Fitting a nanobody to Bacillus subtilis YuzD

The site on YuzD, a putative disulfide oxidoreductase, poses a problem of mixed chemistry. A helix presents a tryptophan beside acidic side chains, while neighbouring loops offer nonpolar groups and exposed backbone. A binder must cover the greasy surfaces while compensating the polar groups for the water it displaces.

The target sequence is: MMKPVMLSVYGAENVCASCVNMPTAKDTYEWLEAALKRKYPNQPFEMQYIDIHEPPDNEHAKELAEKIRNDEYFYPLVLVEDKIVGEGNPKLKDVYEEMEKHGYTENR

The starting nanobody is: QWQLVESGGGLVQAGGSLRLSCTASGFDLDDYWVGWYRQTAGNEREWVAFINYDDYTRYADSVKGRFTISRDNAKNTVYLQMNSLKPEDTAVYYCAAVESSRRDKVHWGQGTPVTVSS

The two are predicted to dock like this:
């Protein structure tokens, strides 16, 4: 089996005094995890949640987190590997299309 | 002109039920995550439940098993069925259509008051 694809969700875990605190980017993460497990039940994938204020120590993640903080992208920002598949609420069709480019097949 | 309108609020005795409705005009709810929130005087709005366009739902712990969120895209409406109501459910209930792109792009309704008497 190929190396599992990484799906990344960039978001912020903060409470805005003038905003709602739900749904959050973690809700998008959990929704996508459930949807992908349902779509590809026998094909493992990996997921990570990246806090835009505490990105991991790699240049790509730091650059994307900075762009989101500077309003160049909207969040949650969703990637399959290095490809952006959603700014905000992703369409499942777009996520599935990118997963399938990496060899994922429905109902395997 | 976009608008969200809540309805179905009122006075009910503890143990009773109410069904709240949130209807949009001027835009389609089927592309939004839609949530119900409630607020008492002097406090921040508390999240109650949300539903997304894939029918993924989440509920606050305080309402799990008692409240059900659903939607009817043909009527451009989201519902909150509230069963086994308690006095602590007393609040003004708001629906909101939440854009994922920016947290400050939330379309709010004007609210519908719910009072649960002992």
């Amino acid at each position: 089996m190929m190396k599992p694809v990484m799906l990344s969700v960039y978001g912020a875990e903060n409470v805005c005094a003038s905003c709602v605190n739900m749904p959050t980017a973690k809700d998008t993460y959990e929704w996508l995890e459930a949807a992908l497990k349902r779509k590809y039940p026998n094909q493992p994938f990996e997921m990570q949640y990246i806090d835009i204020h505490e990105p991991p120590d790699n240049e790509h993640a730091k650059e994307l987190a900075e762009k989101i903080r500077n309003d160049e992208y909207f969040y949650p920002l969703v990637l399959v590997e290095d490809k952006i598949v959603g700014e905000g609420n992703p369409k499942l069709k777009d996520v599935y299309e990118e997963m399938e480019k990496h060899g994922y097949t429905e109902n395997r | 002109q976009w608008q969200l309108v809540e309805s179905g609020g009122g006075l009910v005795q503890a143990g009773g039920s109410l069904r709240l409705s949130c209807t949009a005009s001027g835009f389609d709810l089927d592309d939004y995550w839609v949530g119900w929130y409630r607020q008492t005087a002097g406090n921040e709005r508390e999240w109650v439940a949300f539903i997304n366009y894939d029918d993924y739902t989440r509920y606050a712990d305080s309402v799990k098993g008692r409240f059900t969120i659903s939607r009817d895209n043909a009527k451009n409406t989201v519902y909150l069925q509230m069963n086994s109501l308690k006095p602590e459910d007393t609040a003004v209930y708001y629906c909101a259509a939440v854009e994922s792109s920016r947290r400050d792009k939330v379309h709010w309704g004007q609210g519908t008051p719910v009072t649960v008497s002992s």

All structures and binding outcomes here are computational estimates, and none has been measured. Numbering is sequential along each chain, not by an antibody scheme. Target residues are always labelled as such, and all others belong to the binder. Each mutant is built on the best design so far, the incumbent, and compared with it.

At the start, W33 in CDR1 lies against target P23, D27, T28, W31 and N89, and D31 pairs with target K91. In CDR2, N52, Y53, D54 and Y56 gather around target W31, while CDR3 reaches target F74 and N89.

Carrying D54E, R58K and R102S, the first mutant is predicted to form a slightly more stable complex than the starting design. In CDR2, the longer E54 still rests on target W31 and L92, but exchanges a hydrogen bond to target W31 and a salt bridge with target R38 for a hydrogen bond to the backbone of target L92. K58 preserves the salt bridges with target D27 and E30. In CDR3, S102 gives up the arginine's contact with target F74. No single edit can be credited, and all three enter the incumbent.

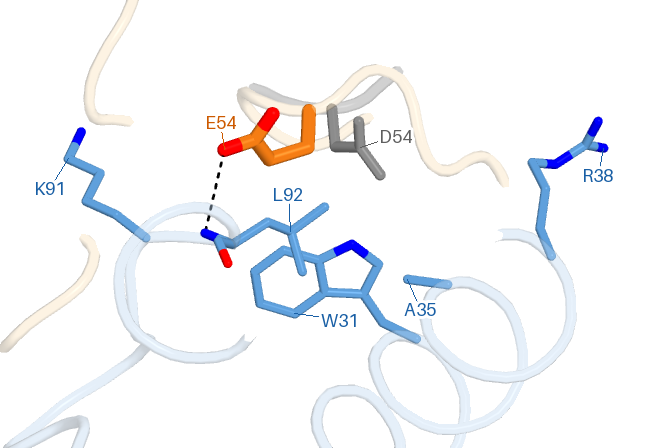
D54E is shown near target W31, R38 and L92, with the old side chain gray, the new one orange and target residues blue. Each close-up shows one of several predicted models, with close polar atoms joined by dashes; only those that persist from model to model count as bonds in the text.

Swapped into the incumbent, V98S boosts predicted binding. This CDR3 position only grazes target M22 with either side chain, but further along the loop, S100 now meets target P23, and S102 lies against target Y75 and hydrogen-bonds to its backbone. A smaller, more polar residue at 98 may let the loop settle differently. The edit is kept.

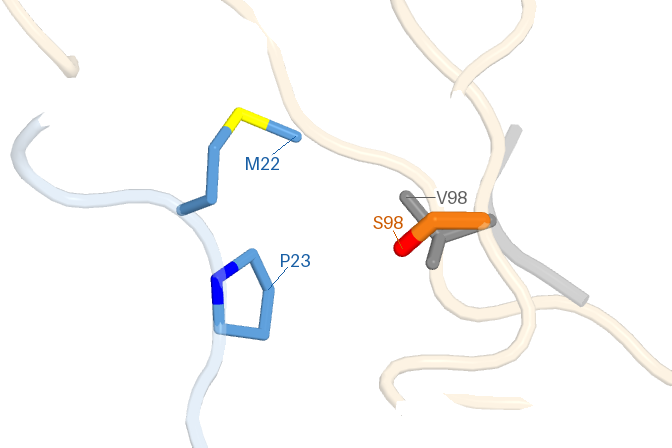
V98S is shown beside target M22 and P23.

Together, S98T, E99D and S100G render the modelled binder no more or less sticky toward the target. T98 picks up target P23 as G100 largely lets go of it, and D99 retains a backbone hydrogen bond to target N89. These CDR3 gains and losses may cancel, and the incumbent stays.

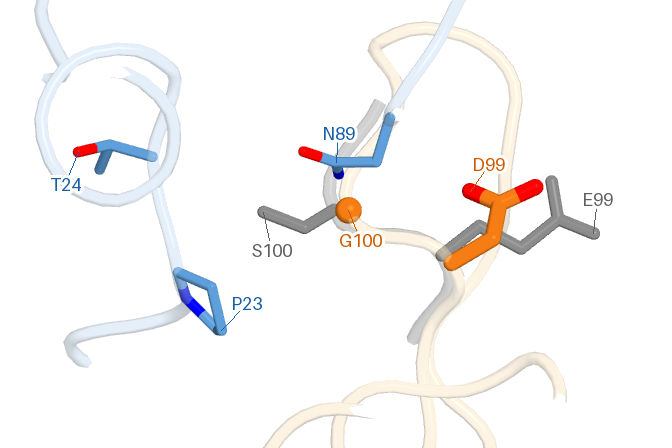
S100G and E99D are shown with target P23, T24 and N89.

With D55E and E99D, the binder is expected to perform like the incumbent. Neither acid at CDR2 position 55 makes lasting contact with the target, and D99 here only brushes target G88 and N89. Both edits conserve charge and seem tolerated, but the mutant is not adopted.

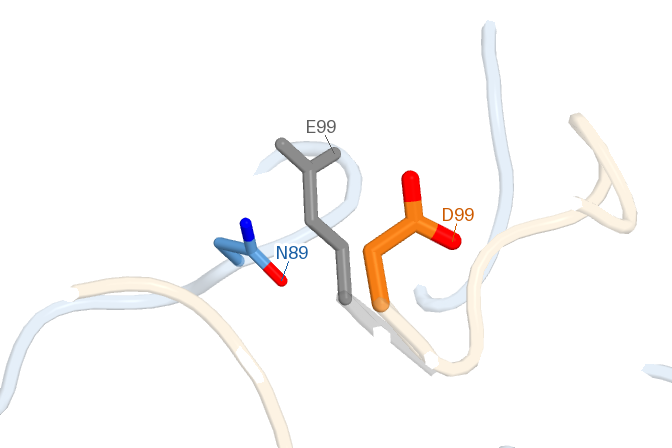
E99D is shown beside target N89.

Carrying N52I, Y53I and E54K, the modelled complex appears far less stable than the incumbent. I52 gains packing against target P23 and W31, but I53 loses the tyrosine's hydrogen bonds to the backbone of target N89 and P90, and K54 leaves target W31 and L92. The binder shifts, and W33 parts from target D27 and W31. Losing the tyrosine and reversing a charge near target R38 could both contribute. The edits are dropped.

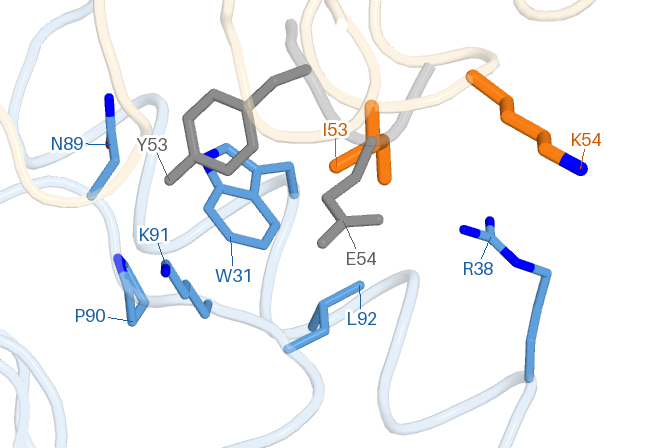
Y53I and E54K are shown with target W31, R38, N89, P90 and L92.

Introduced into the incumbent, V34M, E54D and S102K probably impair predicted binding. Position 34 in CDR1 stays out of the interface, and D54 recovers its bonds to target W31 and R38. K102, however, lies against target F74 and forfeits the serine's hydrogen bonds with target Y75, while K58 loses target E30. These losses may outweigh the gains, and the incumbent stands.

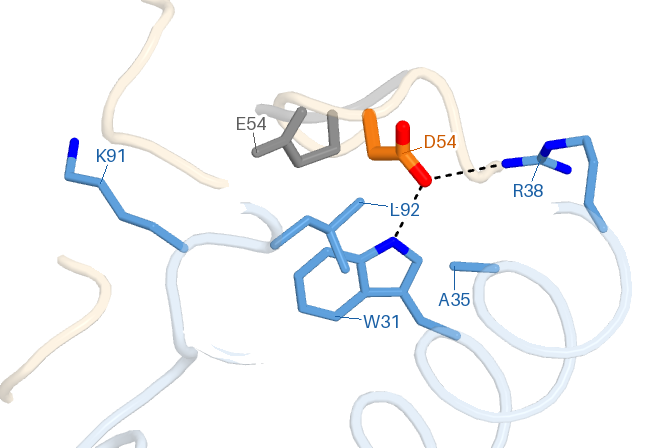
E54D is shown with target W31, R38 and L92.

The edits L29I, Y53P and S100G probably render the binder less sticky in the prediction. Position 29 in CDR1 does not engage the target with either residue, and G100 keeps its backbone bond to target N89 but loses target P23. Proline at 53 supplies none of the tyrosine's packing or hydrogen bonds, which is a plausible cost. None of the three is retained.

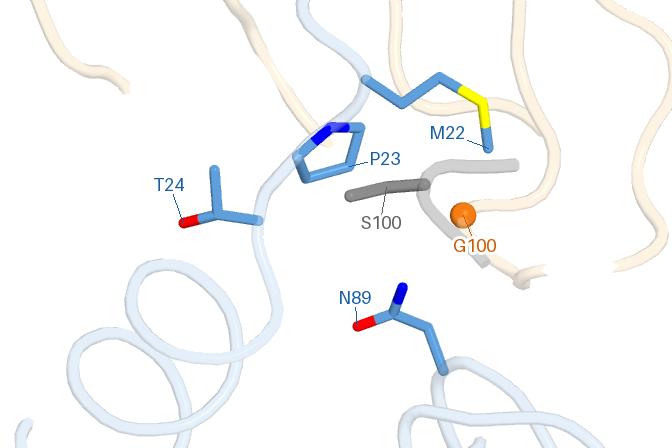
S100G is shown with target M22, P23 and N89.

Assessed with N52L alone, the binder is predicted to underperform the incumbent. N52 only skims target W31, whereas leucine presses against target P23 and D27. The binder shifts, and W33 again loses target D27 and W31. The added nonpolar bulk seems to win its contacts at a neighbour's expense, so asparagine stays.

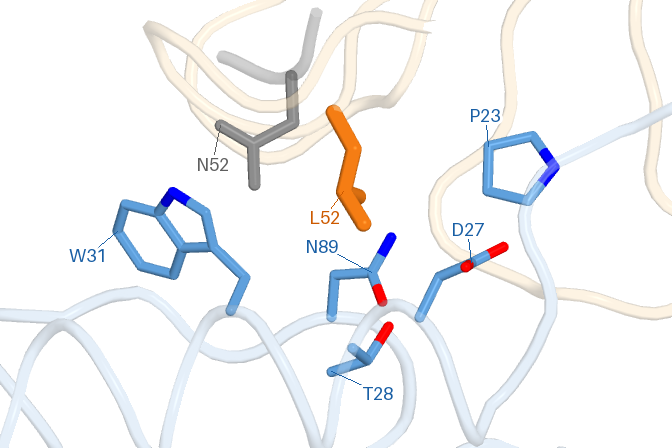
N52L is shown with target P23, D27 and W31.

Carrying Y56I, the complex is computed to be far less stable than the incumbent. Y56 rests against target W31, and without it the binder cannot be placed reliably, so there are no new contacts to interpret. A branched aliphatic group is presumably a poor substitute for a broad aromatic ring against the indole. Tyrosine stays.

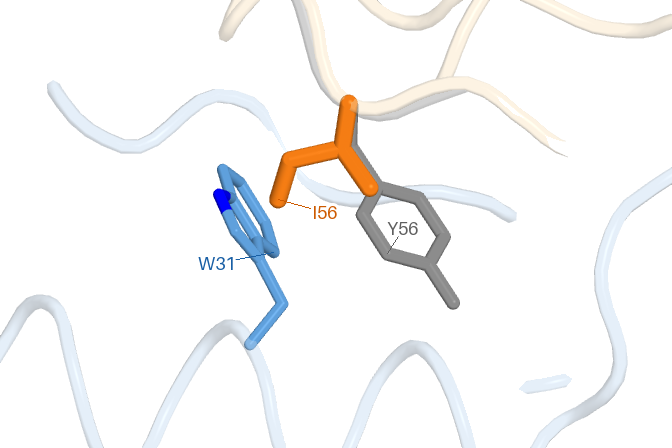
Y56I is shown near target W31, with the old binder laid onto the new pose.

Swapped into the incumbent, D55E, E99D and S100A boost predicted binding. The first two made no difference as a pair on this same incumbent, which points to S100A, at least in their company. Like serine, alanine touches target P23 and bonds through its backbone to target N89, so the contacts do not explain the gain. A methyl group may simply cost less to bury against proline than a hydroxyl. All three edits are carried forward.

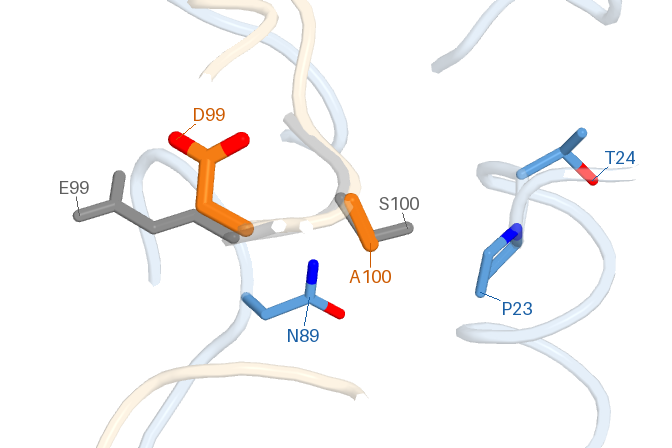
S100A and E99D are shown with target P23, T24 and N89.

The pair L29I and V34M renders the modelled binder stickier toward the target. Neither CDR1 position makes steady contact with YuzD before or after. Elsewhere, Y53 gains packing against target K91, and A100 loses its hydrogen bond to target N89. The benefit is presumably indirect, perhaps through the internal packing that supports the loops. Each edit appeared earlier in a probably poorer mutant, which shows how a group can mask its members. This mutant becomes the incumbent.

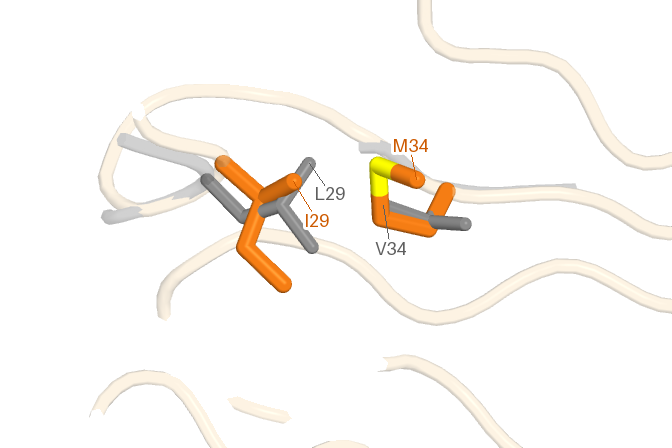
L29I and V34M are shown, with no target residue close enough to draw.

With E54D, S102K and D104N, the binder is predicted to fall far short of the incumbent. D54 again pairs with target R38, and N104 in CDR3 bonds to the backbone of target P23. But K102 abandons target Y75, the binder shifts, and F50 loses target P23. As before, the restored salt bridge does not rescue a mutant lacking the serine's hydrogen bonds. The incumbent is unchanged.

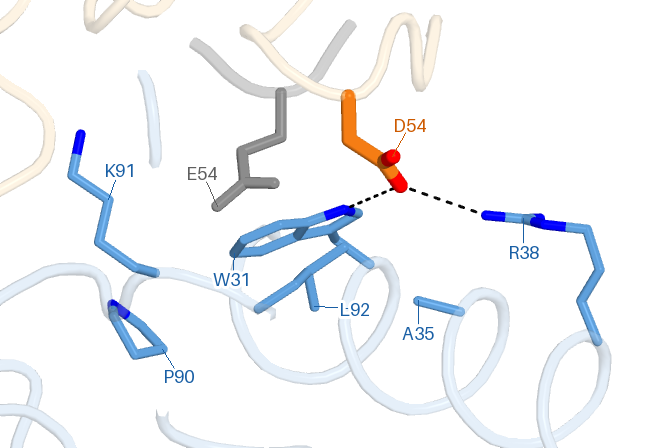
E54D is shown with target W31, R38, P90 and L92.

Carrying Y53I, Y56V and A100L, the modelled complex appears far less stable, and no dependable binding arrangement emerges. Both tyrosines that flanked target W31 are gone, and a larger side chain replaces the alanine that met target P23. The result for Y56I suggests that losing the ring at 56 could suffice. The mutant is discarded.

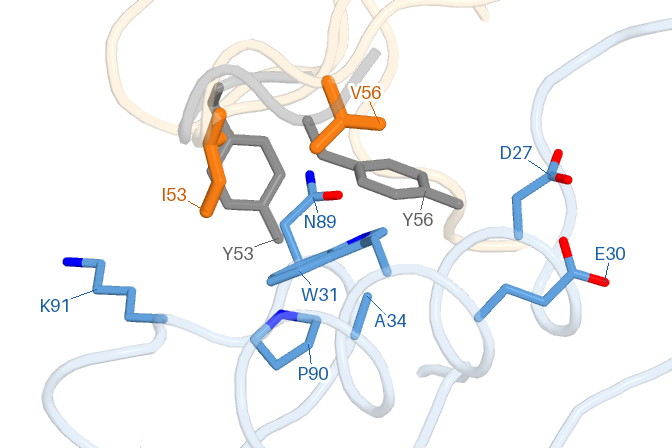
Y53I and Y56V are shown with target E30, W31, N89 and P90.

Placed in the incumbent, F50L, S102M and V106T greatly impair predicted binding. Position 50 in CDR2 trades target P23 and D27 for target M22. In CDR3, T106 moves from target M22 to target V20, and M102 touches target V15 instead of bonding with target Y75. The new packing apparently cannot replace the old fit, although the blame cannot be divided. The edits are not kept.

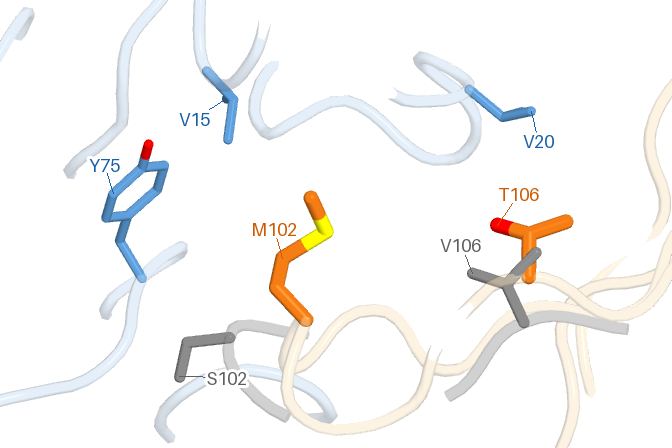
S102M and V106T are shown with target V15, V20 and Y75, with the old binder laid onto the new pose.

Together, Y56V, A100F and V106W are predicted to render the binder far less sticky. The original residues meet target W31, P23 and M22 respectively, but the mutant has no trustworthy placement. Because the ring at 56 is again missing, the result says little about the two bulky CDR3 residues on their own. The incumbent remains.

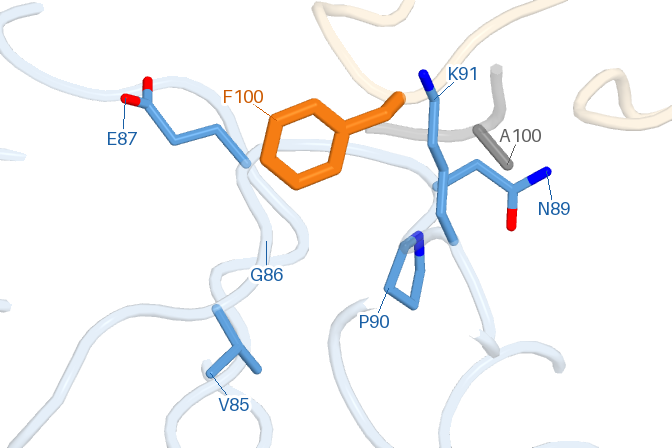
A100F is shown with target E87, N89 and P90, with the old binder laid onto the new pose.

Assessed with A96F and S102I, the binder is expected to underperform the incumbent by a wide margin. At the base of CDR3, F96 reaches target M22 and P23, where alanine made scant contact, but A100 loses target P23. I102 still touches target Y75, yet the hydrogen bonds are gone. Crowding of the loop, loss of polar pairing or both may be responsible, and neither edit is adopted.

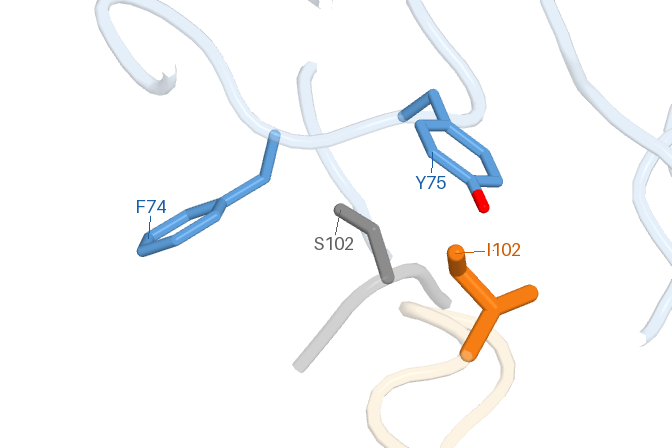
S102I is shown beside target F74 and Y75.

Carrying F50H, E54W and S102M, the complex is predicted to be far less stable than the incumbent. W54 spreads across target W31, A34, A35, R38 and L92, but lacks the glutamate's bond to the target backbone. H50 exchanges target D27 for target M22, M102 meets target N14 and Y75 without hydrogen bonding, and D31 loses its salt bridge with target K91. Broader packing seems not to repay the lost polar contacts, and the mutant is set aside.

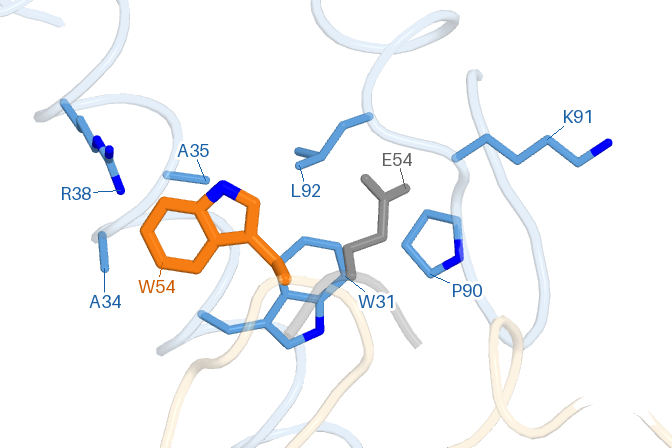
E54W is shown with target W31, A34, A35, R38 and L92.

The best design overall is therefore the incumbent formed by adding L29I and V34M, which also carries D54E, D55E, R58K, V98S, E99D, S100A and R102S. It is predicted to bind far better than the starting nanobody, and its interface is modelled with confidence.

Its sequence is: QWQLVESGGGLVQAGGSLRLSCTASGFDIDDYWMGWYRQTAGNEREWVAFINYEEYTKYADSVKGRFTISRDNAKNTVYLQMNSLKPEDTAVYYCAASDASSRDKVHWGQGTPVTVSS

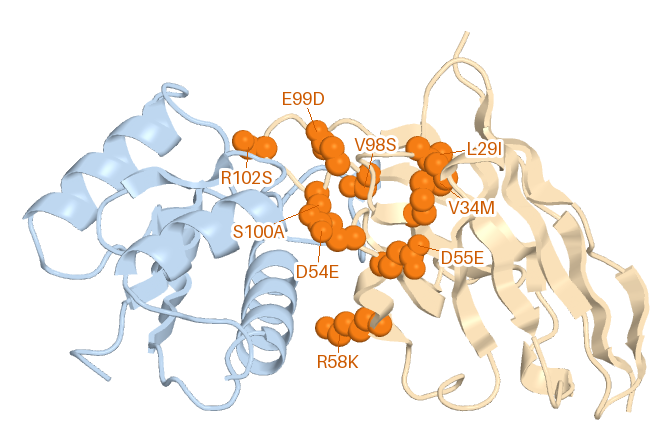
The final complex is shown with the target pale blue, the binder pale orange and the side chains that differ from the start as orange spheres.

The predictions favor a binder that surrounds target W31 with aromatic side chains. The evidence is clearest for Y56, which is joined by W33 and by Y53, whose hydrogen bond reaches the backbone of target P90. Nearby, F50 covers target P23 and D27, and asparagine suits position 52 better than leucine. Around this centre, the favored design pairs D31 with target K91 and K58 with target D27 and E30, and bonds E54 to the backbone of target L92. Framework Y37 and W47 cover target N21, while V106 and W108 cover target M22.

In CDR3, the predictions favor small side chains: serine at 98, alanine at 100 against target P23, and serine at 102 to bond with the backbone of target Y75. Every mutant that replaces S102 fares worse or probably worse, though always with other edits present. Away from the interface, I29 and M34 help as a pair. The changes to avoid, by these predictions, are stripping aromatic rings from CDR2 and adding bulk that gains packing while displacing established contacts and hydrogen bonds.